The target is an Lrp/AsnC family transcriptional regulator from Alphaproteobacteria: MPDPACPGAVERNFVQLDKRDLKILHELQADNTITYRELANRVALSPSACVARVKQLEDQGYILGYHAAIAIERVRPTFVMVAEVSMASHVPDDLAQFDALLISMPEVIEVLRVNGPFDYIVKFLLSDVREWQGFAHRLLAPQNRVEKMVSHVVMQELKPFRGYPIPQR

The starting binder is an antibody Fv: VH: EVQLVQSGAEVKKPGASVKVSCKASGYTSTTLRMHWVRQAPGQGLEWIGGITTSTGATIYRRKFQGRVTMTADTSTSTVYMELSSLRSEDTAVYYCARQSITILDYWGQGTLVTVSS VL: DVQVTQSPSSLSASVGDRVTITCRSSQSLQNSRGYDLLSWYLHKPGKAPQLLIYEADIRASGVPDRFSGSGSGTDFTLTISSLQPEDFATYYCMQILSPPLTFGQGTKVEIK

The site spans helices and loops, with target Y36, L28, V54 and Y66 offering nonpolar surface among charged residues such as R37, E38, K55, E58 and D59. Binder residues are marked VH or VL and numbered sequentially along each chain. Every structure and outcome here is computed, not measured.

## Round 1

VH S100 hydrogen-bonds to target Y36 and E58. Would you expect VH S100N to destabilise the complex?

Yes, it is predicted to be less stable, so serine stays. No reliable pose emerges, but asparagine may fit these partners poorly.

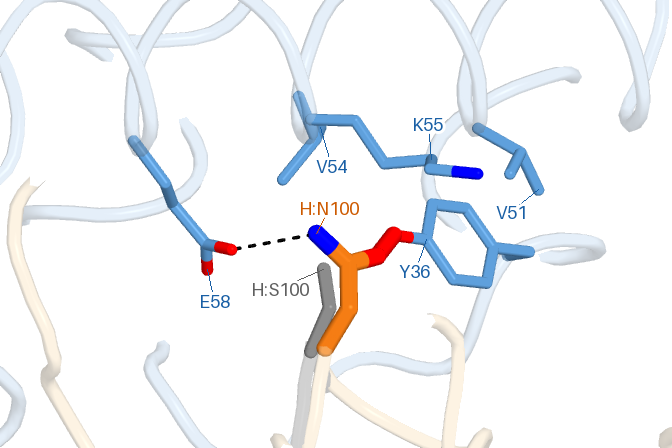
VH S100N near target Y36 and E58, with the old side chain gray, the new orange and the target blue. Only one of the repeated predictions is pictured each time, with dashes for its possible hydrogen bonds; some don't hold up in repeat predictions, and the text doesn't count them.

## Round 2

VH T31 touches target L64 and bonds to the I63 backbone. VL R33 forms salt bridges with target D31 and E38 and hydrogen bonds with T33. Say we make VH T31L + VL R33N: gain, loss or no real change?

No real change is predicted, and neither is kept. VH L31 loses contact, but VH T30 reaches target L64 and VL N33 bonds to target E38, perhaps compensating.

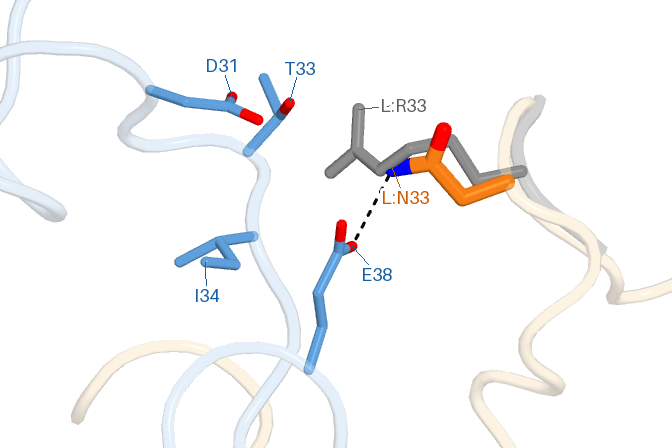
VL R33N with target D31, T33 and E38.

## Round 3

VH L32 rests against target E58 and Y66, and VL I58 against target R37 and P47. Is binding better or worse after VH L32Q + VL I58D?

Far worse, in the prediction, with no dependable pose. Both put polar groups where hydrocarbon was packed, so either could be responsible.

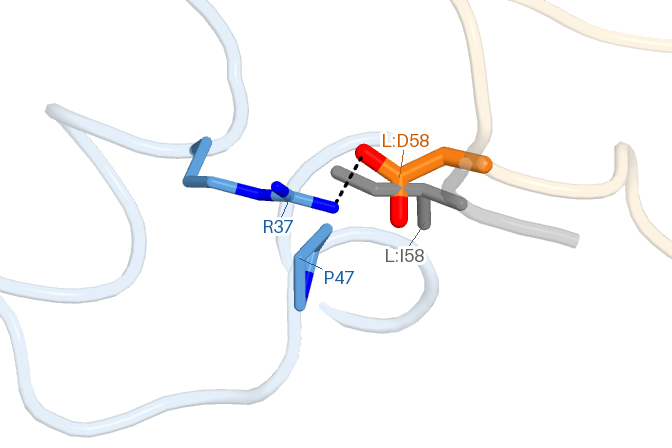
VL I58D with target R37 and P47.

## Round 4

VL Y35 lies against target T35, R37 and E38. Suppose we introduce VL Y35A. What happens to binding?

Little change is expected, and tyrosine stays. Alanine touches only target T35, and VL R33 loses its bond to the target T33 backbone. The ring seems dispensable.

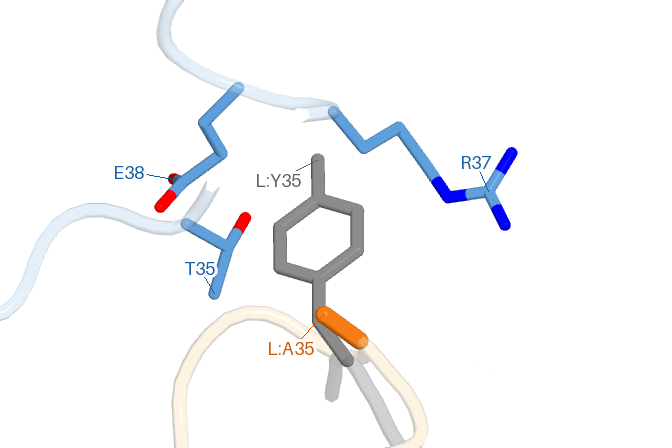
VL Y35A with target T35, R37 and E38.

## Round 5

VL R33 bonds to target D31, T33 and E38, while framework residue VL Y54 contacts target Y36 and V51. Would VL R33I + Y54I destabilise the complex?

Yes, the predicted loss is large. There is no trustworthy pose, but isoleucine offers neither polar bonds nor a broad ring, and either lack may matter.

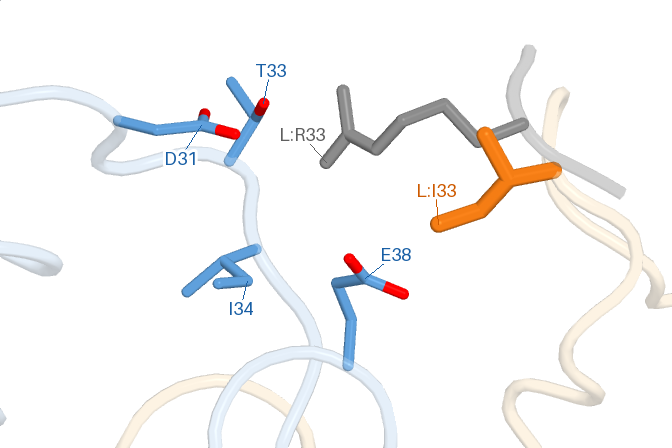
VL R33I with target D31, T33 and E38.

## Round 6

VH T102 and VL Y35 both touch target T35, the tyrosine also reaching target R37 and E38. Say we build VH T102Y + VL Y35R: gain, loss or neither?

A large computed loss, with the pose uncertain. The new ring may crowd target T35, or the arginine may repel target R37.

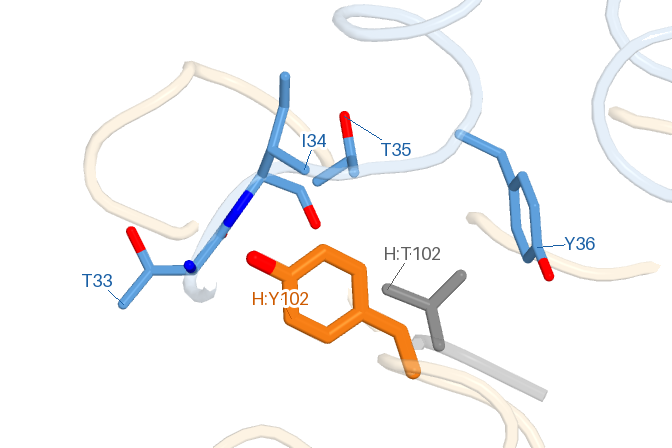
VH T102Y, laid onto the earlier pose, with target T35 and Y36.

## Round 7

VH S100 bonds to target Y36 and E58, and VL I58 meets target R37 and P47. Would the Fv bind better or worse after VH S100R + VL I58W?

Much worse, by prediction, and no pose is convincing. Both side chains grow considerably, so crowding is plausible at either site.

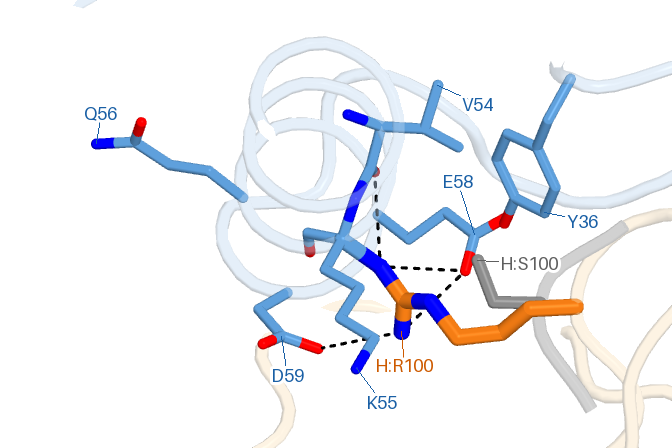
VH S100R with target Y36, E58 and D59.

## Round 8

VH Y27 grazes target D59 and Q60. VH D105 leans on target K55, near the like-charged E58. Suppose we try VH Y27T + D105E. What follows?

Predicted binding is similar, and neither is kept. VH T27 bonds to the target D59 backbone, but VH S54 loses its bond to target H67, possibly an even trade. Glutamate preserves both the packing and the like-charge pairing.

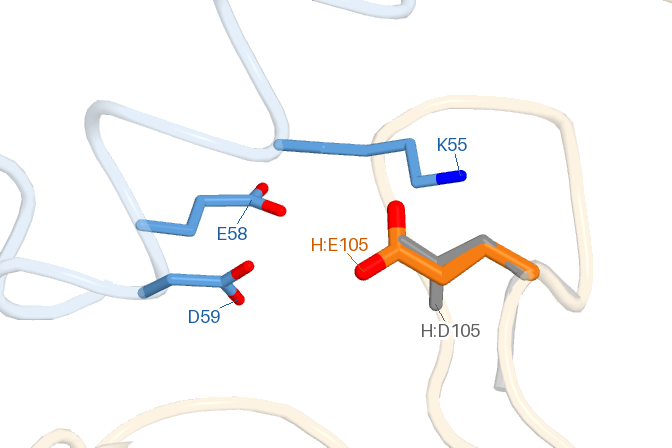
VH D105E with target K55 and E58.

## Round 9

VH T31 bonds to the target I63 backbone and touches L64. Would you expect VH T31A to destabilise the complex?

No, modelled stability is about the same, and the starting design stands. Alanine still touches target L64. A new bond from VH S29 to the target E58 backbone may offset those lost to target I63 and H67.

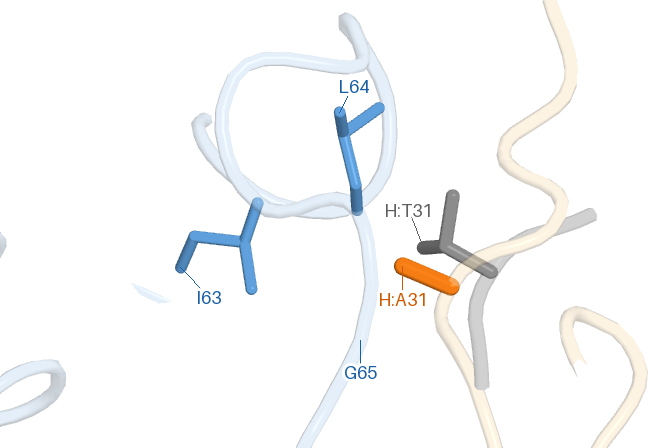
VH T31A with target I63 and L64.

## Round 10

VH S29 brushes target E58 and D59, while VH S100 bonds to target Y36 and E58. Say we engineer VH S29T + S100T: gain, loss or no real change?

No real change is computed, so both serines stay. VH T29 remains peripheral. VH T100 bonds to target Y36 and rests against E58, suggesting that another small hydroxyl side chain can serve here.

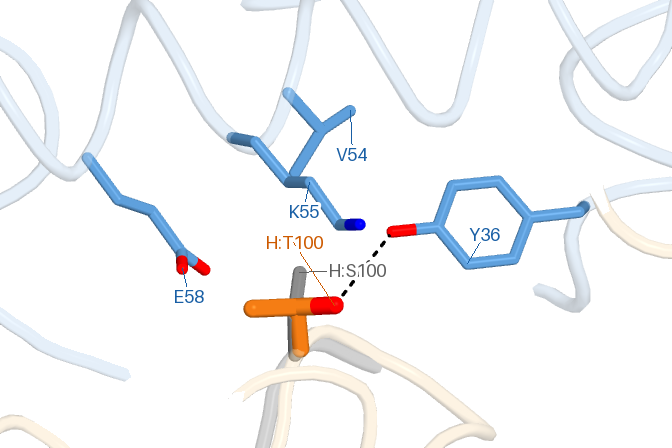
VH S100T with target Y36 and E58.

## Round 11

VH I101, in CDR-H3, nestles among target L28, Y36 and V54. Is binding better or worse after VH I101L?

Better, the prediction says, and this becomes the best design so far. Leucine contacts target L28, Y36 and now Y66, though the contacts with target V54 and H67 lapse. Branching farther from the backbone probably suits this hydrophobic patch.

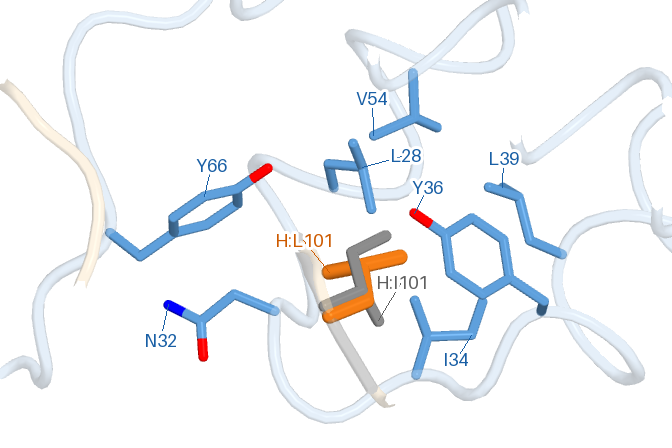
VH I101L with target L28, Y36, V54 and Y66.

## Round 12

VL E55 lies against target T35 and Y36 and hydrogen-bonds to the backbone of Y36 and R37. Suppose we introduce VL E55V. What happens?

Predicted binding weakens greatly, leaving no reliable pose. A carboxylate can accept bonds from backbone NH groups and valine's side chain cannot, which likely explains the loss.

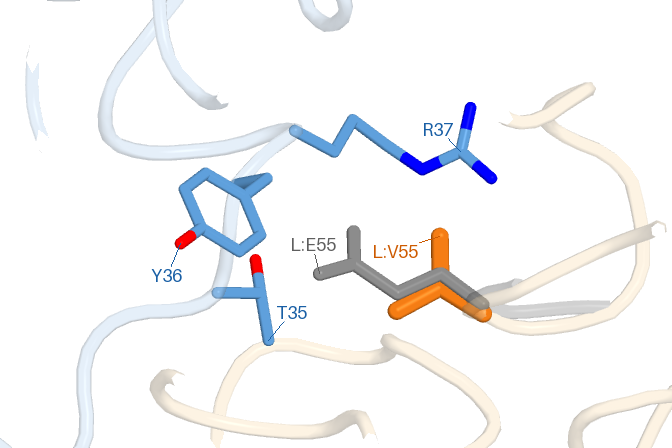
VL E55V, laid onto the earlier pose, with target T35, Y36 and R37.

## Round 13

VH T102 presses on target T35, which VL L37 only skims. Would VH T102V + VL L37G destabilise the complex?

Yes, severely, according to the prediction. Without a credible pose, we cannot tell whether the missing hydroxyl or a loop loosened by glycine matters more.

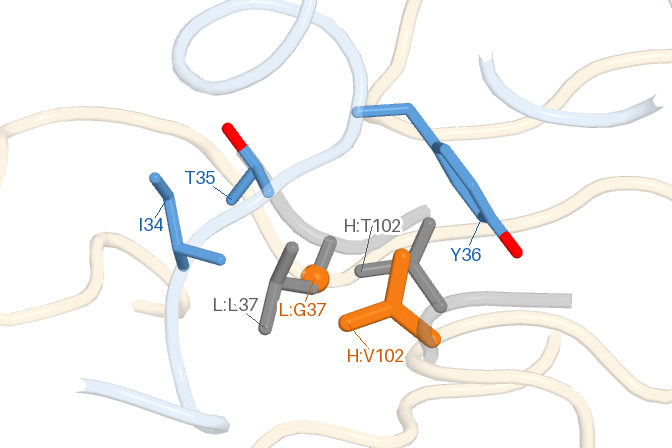
VH T102V + VL L37G with target I34, T35 and Y36.

## Round 14

Neither VH T30 nor VH T52 keeps lasting contact with the target. Say we make VH T30N + T52D: gain, loss or neither?

A predicted gain, and both join the best design so far. VH N30 bonds to the target I63 backbone, while VH D52 grazes target Y66 and VH L32 leaves it. The longer amide's reach may help, though neither change is tested alone.

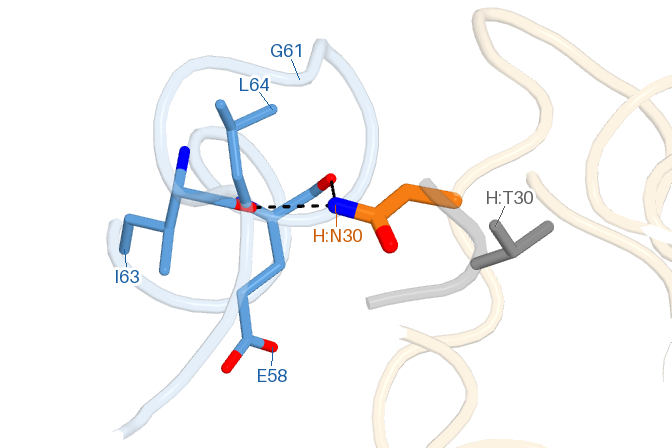
VH T30N with target I63 and L64.

## Round 15

VH L101 now contacts target L28, Y36, V54 and Y66, and VL Y35 covers target T35, R37 and E38. Better or worse after VH L101Y + VL Y35D?

Far worse, as computed, with no settled pose. Tyrosine may overfill the hydrophobic patch, or aspartate may repel target E38.

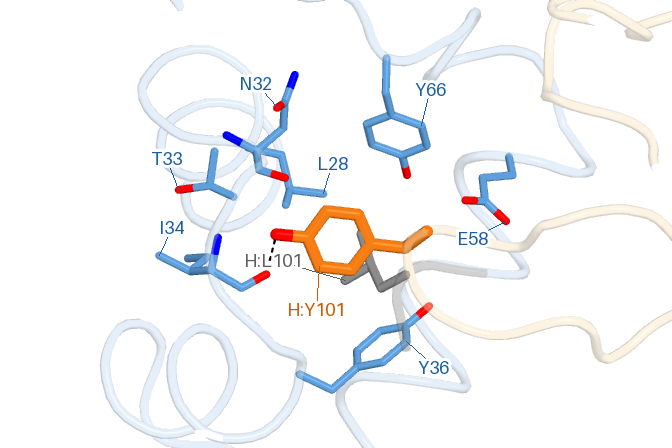
VH L101Y with target L28, Y36 and Y66.

## Round 16

VH L101 occupies that same patch, and VL I58 touches target R37 and P47. Suppose we try VH L101I + VL I58V. What happens to binding?

It is predicted to fall sharply. Isoleucine keeps leucine's partners, but valine loses target R37, and some hydrogen bonds to target T33 and Y36 disappear. Undoing round 11 probably contributes, and valine may be too short.

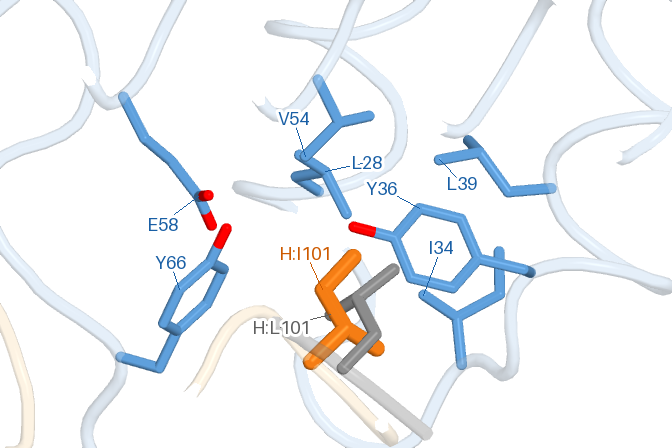
VH L101I with target L28, Y36, V54 and Y66.

## Round 17

VH D105 rests on target K55, and VL I58 on target R37 and P47. Would you expect VH D105A + VL I58L to destabilise the complex?

No, it is predicted to be stabilised, and both are kept. The partners are unchanged, so contacts do not explain the gain. Removing an acid near target E58 may help, or leucine may fit better.

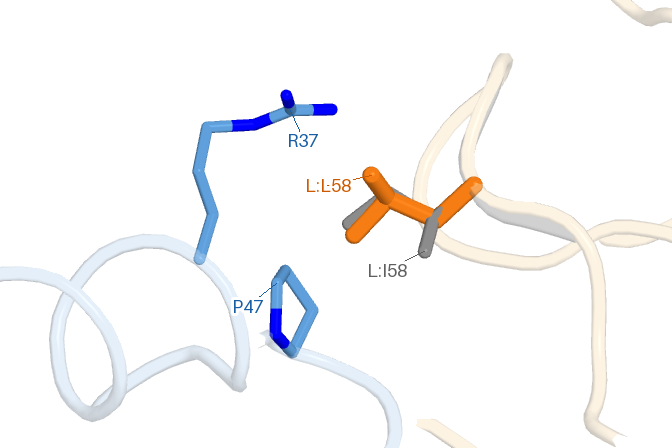
VL I58L with target R37 and P47.

## What the target wants

The best design overall carries VH T30N + T52D + I101L + D105A and VL I58L, and is predicted to bind far better than the start: VH: EVQLVQSGAEVKKPGASVKVSCKASGYTSNTLRMHWVRQAPGQGLEWIGGIDTSTGATIYRRKFQGRVTMTADTSTSTVYMELSSLRSEDTAVYYCARQSLTILAYWGQGTLVTVSS VL: DVQVTQSPSSLSASVGDRVTITCRSSQSLQNSRGYDLLSWYLHKPGKAPQLLIYEADLRASGVPDRFSGSGSGTDFTLTISSLQPEDFATYYCMQILSPPLTFGQGTKVEIK

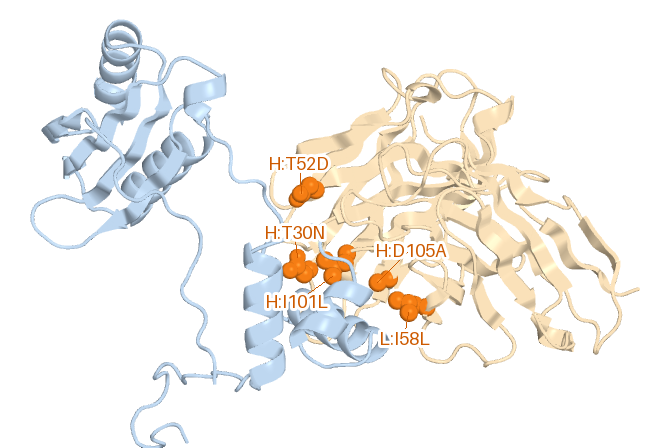
The final complex, target pale blue and binder pale orange, with changed side chains as orange spheres.

The predictions favor an interface built around target Y36: leucine at VH 101 in the hydrophobic patch, a small hydroxyl side chain at VH 100, and glutamate at VL 55 to meet the target backbone. Around these, VH R98 pairs with target E58 and D59, and VL D57 with target R37, though neither is varied.

They also favor VH N30 together with D52, and VH A105 together with VL L58. VH 31 and VL 35 each tolerate alanine.

Avoid asparagine at VH 100 and valine at VL 55. Paired changes also warn, less specifically, against bulky residues at VH 100 to 102, charges at VL 35, replacing VH L32, VH T102 or VL Y54, and straying from leucine or isoleucine at VL 58.